# A nanobody against antibiotic biosynthesis monooxygenase

The target is a bacterial antibiotic biosynthesis monooxygenase.

Target sequence: MILRAWTGRIRTADEAEYAAYIEATGGREYLATPGCLGWQMIFRDLGDGTSEVSTLSWWTGMDAIHGFAGPEPERAVYYPEDDRFLLDRPPQVRHHRVVAGALPTGG

Starting nanobody, numbered sequentially along the chain: EVQLVESGGRLVRTGGSLRLSCAASGSTSDIGGAGWFRQAPGKEREVVALIRFLRKITWHADFVKGRFTISRDNAKNTVYLQMNSLKPEDTAVYYCAANLYGVLQEYWGQGTQVTVSS

A model of the two together, with the target as the first chain:
């Protein structure tokens, strides 16, 4: 099992609109990809009017991630209106082997 | 609900070709992507090829790259796997899977046997 983690930064005032946008774009695309095991979007208020945002997605393996991200899986998949929200972008998306843990169910 | 039915698996000789079909029925308008998987006896199931409908992205595993091609016929709600230059190592049950947009839901077919003889 692989965790794919993307992190960016947005204005705190945009959190609700950005979350709805990502749920309608990248979130639906995660779910449409065979081998996707789930995903979450998380925010952290940085206290300066901006928020860190991450999308976390879990996958059966790197093969499944290629079905989402294409041949260069370390590249982020961006959507047309991302430029309206993102204040900065990481140079790469990171993939982590999941070696231990228990996932929250329902909360 | 979605039902998937694979067909086209049979016995072929090394170097031969096959086309597998995965026909979808039921609530097919919510399907956003599909894939082909295979499982040989005593081995874990592995991904062969994936296709996403909206972005028209395809991906093929390295062990089949250049030999197998996944494709879709939107009008027939059918996903194909064209298999060329078959090898004995390709012998397996081939499964189709399809995923919905908007919810975490994956459907599987019953599988179709492909056997490649020397």
């Amino acid at each position: 099992m692989i965790l794919r983690a993307w992190t960016g930064r947005i204005r705190t005032a945009d959190e609700a609109e950005y979350a709805a946008y990502i749920e309608a774009t990248g979130g639906r695309e995660y779910l449409a990809t065979p081998g996707c095991l789930g995903w979450q979007m998380i925010f952290r208020d940085l206290g300066d009017g901006t928020s860190e945002v991450s999308t976390l997605s879990w996958w059966t393996g790197m093969d499944a991630i290629h079905g989402f991200a294409g041949p260069e899986p370390e590249r982020a998949v961006y959507y047309p209106e991302d430029d309206r929200f993102l204040l900065d972008r990481p140079p790469q998306v990171r993939h982590h082997r999941v070696v231990a843990g228990a996932l929250p169910t329902g909360g | 609900e979605v039902q998937l039915v694979e067909s086209g698996g049979r016995l072929v000789r090394t170097g031969g070709s096959l086309r597998l079909s995965c026909a979808a029925s039921g609530s097919t308008s919510d399907i956003g992507g599909a894939g082909w998987f295979r499982q040989a006896p005593g081995k874990e199931r592995e991904v062969v090829a994936l296709i996403r409908f909206l972005r028209k992205i395809t991906w093929h595993a390295d062990f089949v790259k250049g030999r197998f091609t996944i494709s879709r016929d939107n009008a027939k709600n059918t996903v194909y796997l064209q298999m060329n230059s078959l090898k004995p190592e390709d012998t397996a049950v081939y499964y189709c899977a399809a995923n919905l947009y908007g919810v975490l839901q994956e459907y599987w077919g019953q599988g179709t046997q492909v056997t490649v003889s020397s």

All structures and binding changes described here are computed predictions, not measurements.

## Design 1: L50I

Problem: What's the verdict on L50I, in the binder's CDR2?

Solution: Favourable: predicted binding improves. Leucine rests against target P34, A64 and G67, whereas isoleucine meets target T33 and G67. Binder Y101 also loses contact with target A32. The contacts do not readily explain the gain, though isoleucine, branching nearer the backbone, may fit this surface better. This becomes the best design so far.

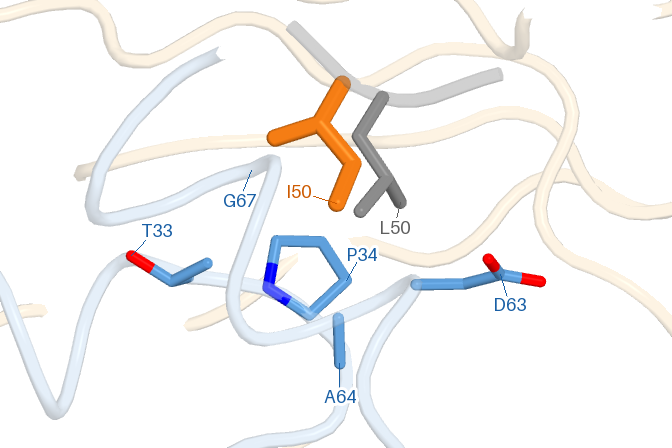
L50I beside target T33, P34, A64 and G67, with the old side chain gray, the new one orange and target residues blue. Here and below, any dashes link polar atoms that lie close in one sampled model; the text goes by what most predictions agree on, which may be fewer bonds.

## Design 2: G32L and G33Y

Problem: Estimate whether G32L with G33Y improves, impairs or maintains binding.

Solution: It likely impairs binding severely. Both CDR1 glycines lightly touch target A32, and once they are replaced the model cannot place the binder reliably. There may be too little room for bulky side chains, though neither mutation can be blamed individually. Both glycines stay.

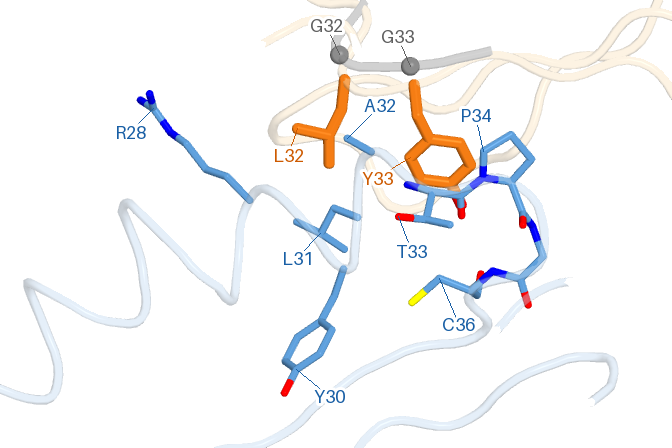
G32L and G33Y laid onto the earlier design's pose, near target L31, A32, T33 and P34.

## Design 3: V103L

Problem: What consequence does V103L have for binding to the target?

Solution: Essentially none; predicted binding is unchanged. Valine and leucine alike only graze target L31, so this CDR3 position appears to gain nothing from an extra carbon. Valine is kept.

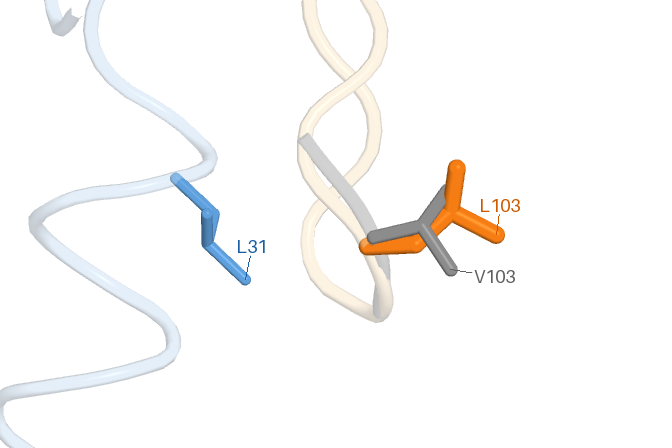
V103L next to target L31.

## Design 4: Y101V, V103Y and L104Y

Problem: How does the variant with Y101V, V103Y and L104Y fare against the best design so far?

Solution: It is predicted to fare far worse. Beforehand, binder Y101 lies against target R28, binder V103 brushes target L31, and binder L104 nestles among target L31, L37 and G38. The variant has no dependable pose. Redistributing bulk along CDR3 probably spoils this packing, and all three mutations are dropped.

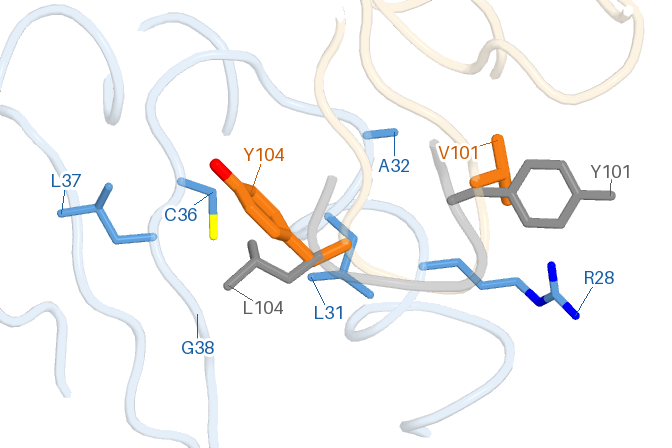
L104Y and Y101V with target R28, L31, L37 and G38.

## Design 5: I50L and L104S

Problem: Could you tell me whether I50L with L104S improves affinity?

Solution: No, predicted affinity drops sharply. Binder I50 had touched target T33 and G67, and binder L104 the patch around target L31 and L37; now no reliable complex emerges. Since the starting binder docks with leucine at 50, suspicion falls mainly on the small, polar serine, although it is not tested alone. Neither mutation is kept.

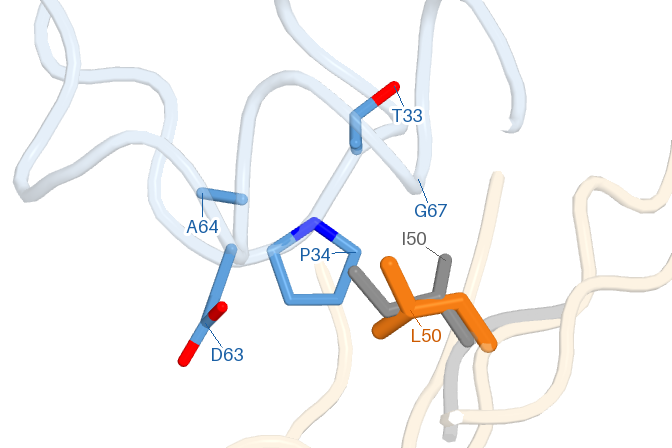
I50L near target T33, P34, A64 and G67.

## Design 6: A34Y, W59H and N99R

Problem: What's the verdict on A34Y, W59H and N99R together?

Solution: Favourable, with stronger modelled binding. In CDR2, tryptophan 59 lay against target H66, G67 and G70; histidine packs against target D63 and H66 and hydrogen-bonds to the aspartate. In CDR3, asparagine 99 bonded to the target backbone at L31 and T33; arginine bonds at L31 and C36 and spreads over more of that stretch. Binder Y34 only skims target P34. The credit cannot be divided, and all three mutations enter the best design so far.

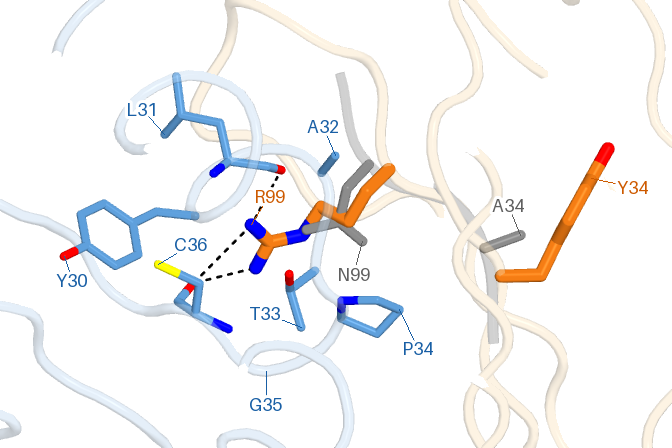
N99R and A34Y along target residues Y30 to C36.

## Design 7: Y34A

Problem: Is Y34A likely to improve, impair or maintain binding?

Solution: It is expected to maintain binding. Either side chain makes only glancing contact with target P34. Binder G33 gains a backbone hydrogen bond to target A32, while binder L54, R55 and I57 lose some packing. The tyrosine seems to contribute little, but with no clear gain from removing it, it stays.

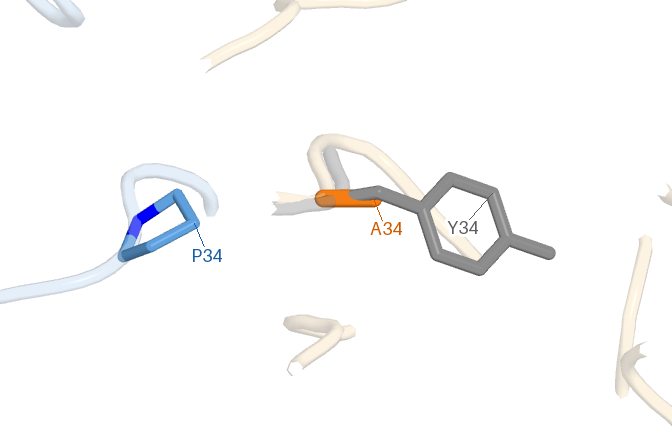
Y34A beside target P34.

## Design 8: R52H and R99N

Problem: What consequence do R52H and R99N have for binding?

Solution: Computed binding becomes stronger. Arginine 52 in CDR2 formed a salt bridge with target E29. Histidine instead bonds to that residue's backbone, keeps a hydrogen bond to target T33 and touches target A32. Binder R55 now makes the salt bridge, perhaps because the shorter histidine leaves it room. Asparagine 99 restores the backbone bonds to target L31 and T33. The mutations are not tested separately, and both carry forward.

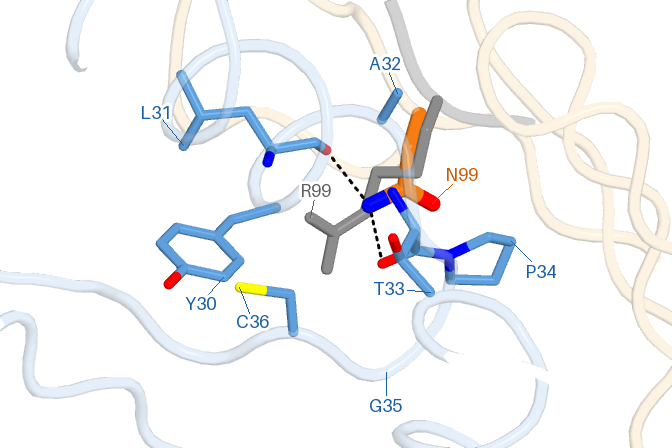
R99N with target L31, A32, T33, P34 and C36.

## Design 9: I50L, H59W and L104P

Problem: How does the variant with I50L, H59W and L104P compare with the best design so far?

Solution: It fares far worse in the prediction. Leucine 50 touches the same residues as isoleucine, but tryptophan 59 gives up the hydrogen bond to target D63. Proline 104 holds on to target L31 while losing L37 and G38, and may also distort CDR3. Any of the mutations could contribute, and none is retained.

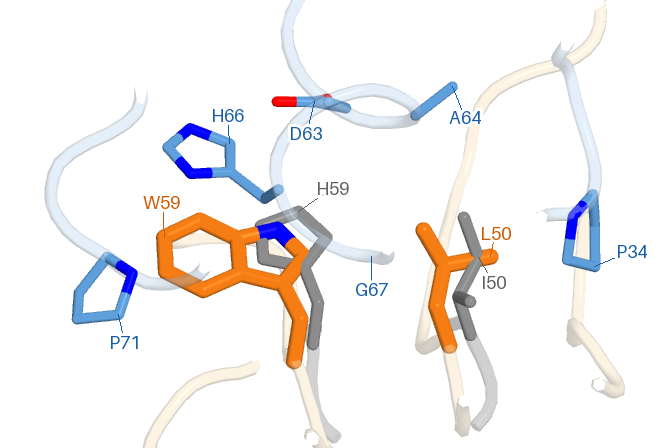
I50L and H59W among target P34, D63, H66, G67 and P71.

## Design 10: R55W

Problem: Would you tell me whether R55W improves the binder's affinity?

Solution: No, modelled affinity falls steeply. This CDR2 arginine pairs with target E29, hydrogen-bonds to the backbone of target F68 and reaches target V77. With tryptophan, no trustworthy pose is found. A rigid, neutral ring presumably cannot replace a flexible, positively charged side chain here. Arginine remains.

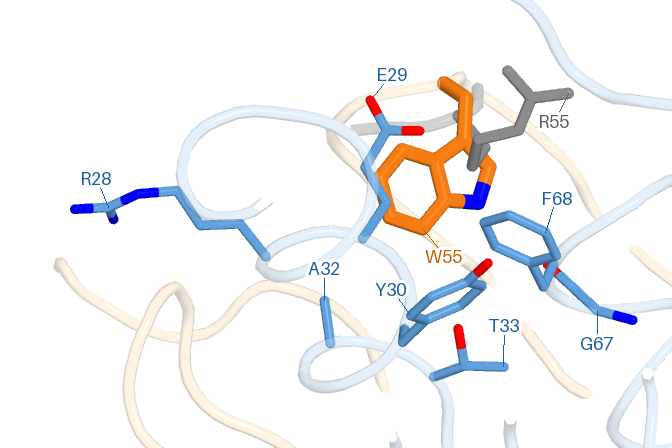
R55W laid onto the earlier design's pose, near target E29, T33, G67 and F68.

## Design 11: H52S and L104W

Problem: What's the verdict on H52S with L104W?

Solution: Unfavourable, with much weaker predicted binding. Serine 52 scarcely reaches the target and loses histidine's hydrogen bonds to target E29 and T33. Tryptophan 104 still meets target L31 and L37, and trades contact with target G38 for a bond to the backbone of target C36. Either mutation could be responsible, and both are discarded.

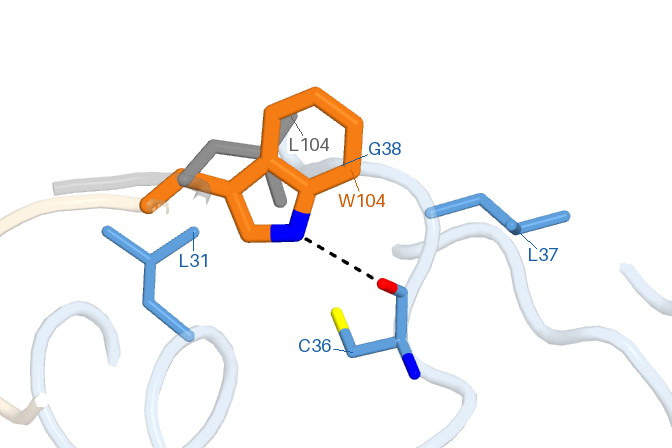
L104W with target L31, C36, L37 and G38.

## Design 12: G35W and H52W

Problem: Estimate whether G35W with H52W improves, impairs or maintains binding.

Solution: It is expected to impair binding greatly. Binder G35 just brushes target P34, and binder H52 fits against target E29, A32 and T33. With tryptophan at both positions, the binder's placement becomes uncertain. Crowding is a plausible cause, and the best design so far stands.

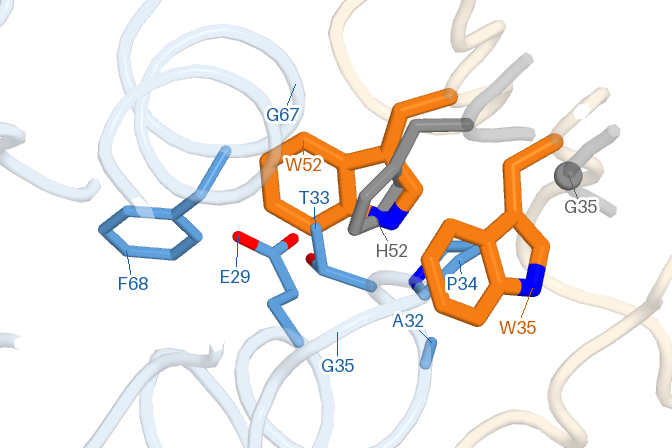
H52W and G35W near target E29, A32, T33 and P34.

## Design 13: N99D

Problem: What consequence does N99D have for binding to the target?

Solution: Predicted binding becomes much weaker. Aspartate keeps asparagine's packing against target A32, T33 and P34, but loses the hydrogen bonds to the backbone of target L31 and T33. The side chains are similar in shape, yet a carboxylate cannot donate a hydrogen bond to a carbonyl. A need for a donor would also explain why arginine is tolerated here. Asparagine stays.

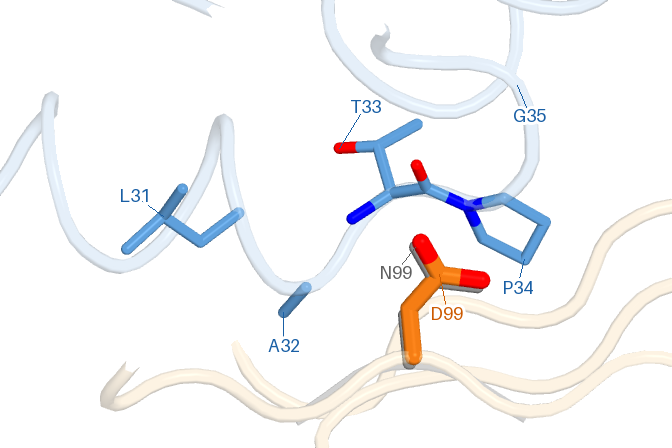
N99D beside target L31, A32, T33 and P34.

## Design 14: S29F and H52N

Problem: How does the variant with S29F and H52N fare against the best design so far?

Solution: It fares about equally in the model. Binder position 29 makes no lasting contact with either side chain. Asparagine 52 keeps the hydrogen bond to target T33 and bonds to the target backbone at G67 instead of E29, while binder L54 picks up target A32. A medium-sized polar residue seems able to stand in for histidine, but neither mutation is adopted.

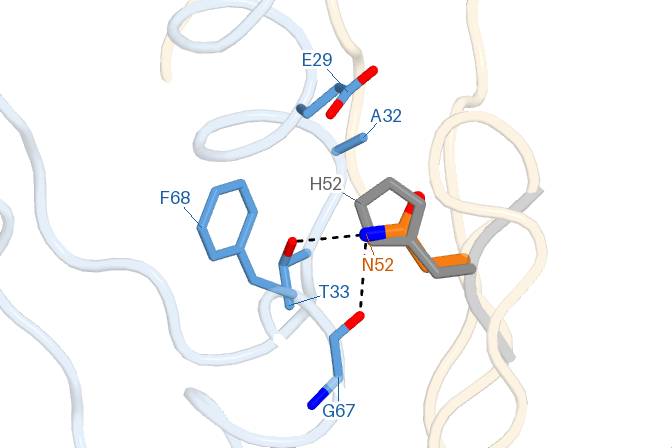
H52N with target E29, A32, T33 and G67.

## Design 15: G33A

Problem: Could you tell me whether G33A improves affinity for the target?

Solution: No, computed affinity drops a long way. The glycine forms a backbone-to-backbone hydrogen bond with target A32. Alanine loses it and touches target P34 instead, and binder H52 also loses contact with target A32. Even a methyl group seems enough to hold the backbones apart. Glycine is retained.

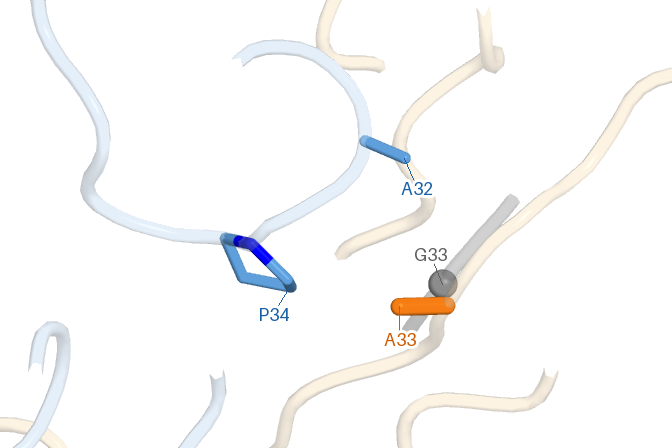
G33A next to target A32 and P34.

## Design 16: H52R and L104Y

Problem: What's the verdict on H52R with L104Y?

Solution: Unfavourable: modelled binding is far weaker. Arginine 52 regains its salt bridge with target E29 but lacks the hydrogen bond to target T33. Binder R55 loses its hold on target F68, and binder I50 on target P34. Tyrosine 104, like tryptophan earlier, bonds to the backbone of target C36 and loses target G38. The new polar contacts apparently fail to offset the losses, and both mutations are dropped.

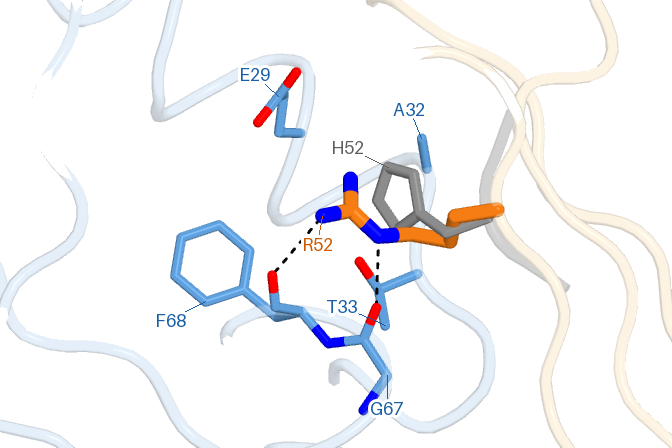
H52R among target E29, T33, G67 and F68.

## Design 17: N99D and E106W

Problem: Is N99D with E106W likely to improve, impair or maintain binding?

Solution: A severe impairment is predicted. Binder N99 had bonded to the target backbone at L31 and T33, and binder E106 to that of target G35; the variant yields no convincing pose. N99D is already very costly alone, so this says little about E106W. Neither is kept.

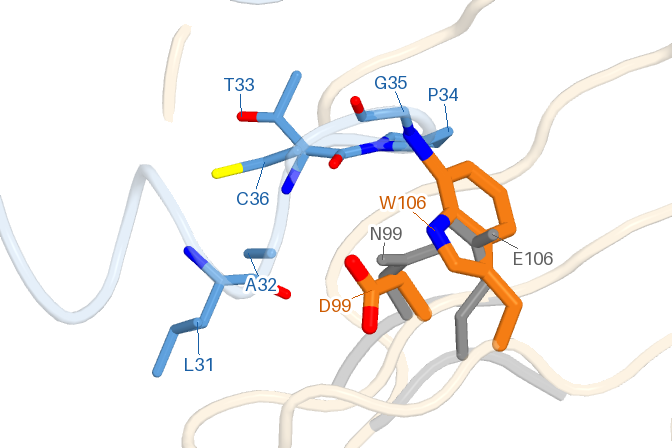
N99D and E106W along target residues L31 to C36.

## Design 18: Y34A and G102S

Problem: What consequence do Y34A and G102S have for binding?

Solution: Predicted binding becomes stronger. Before and after, binder position 34 only grazes target P34, and binder position 102 only grazes target L31. Binder I50, H52 and I57 even shed some packing, so the contacts do not explain the gain. Y34A alone was neutral in an earlier background, which hints at a role for the serine without proving it. Both mutations are kept.

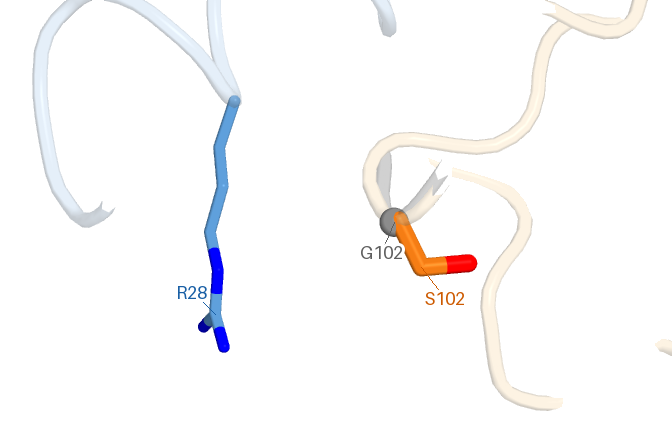
G102S with target R28.

## The best design overall

Design 18 ranks highest, with far better predicted binding than the start, from which it differs by L50I, R52H, W59H and G102S.

Its sequence: EVQLVESGGRLVRTGGSLRLSCAASGSTSDIGGAGWFRQAPGKEREVVAIIHFLRKITHHADFVKGRFTISRDNAKNTVYLQMNSLKPEDTAVYYCAANLYSVLQEYWGQGTQVTVSS

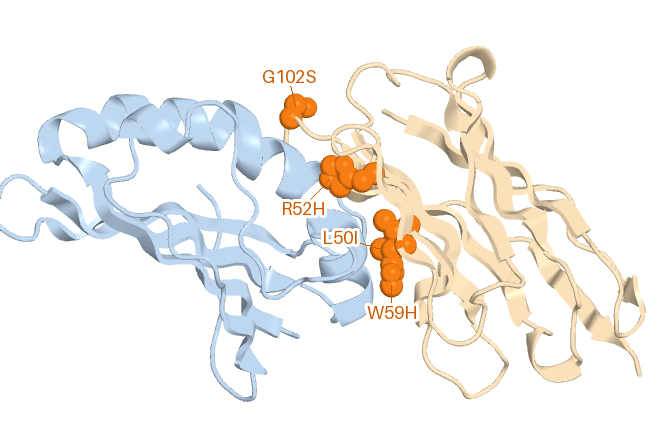
The whole final complex, with the target pale blue, the binder pale orange and the side chains that differ from the start as orange spheres.

## What this target wants from a binder

The predictions favour a binder that hydrogen-bonds to the target backbone from L31 to G35. That means glycine at binder position 33 for a close approach and a donor such as asparagine at 99, with binder E106 adding a contact whose worth is not tested alone.

In CDR2, they favour isoleucine over leucine at 50, and arginine at 55 to pair with target E29. Histidine or asparagine at binder 52 suits target T33, and histidine at binder 59 suits target D63, though the evidence for both comes from combined mutations. In CDR3, leucine at 104 covers target L31, L37 and G38; every design replacing it ranks far worse, always with other mutations present. Alanine at binder 34 with serine at 102 is also favoured, while binder positions 29 and 103 appear more tolerant.

The predictions argue most directly against a side chain at binder position 33, aspartate at 99 and tryptophan at 55. Less directly, they advise against tryptophans at binder 35 and 52, and against trading leucine 104 for serine, proline or an aromatic ring.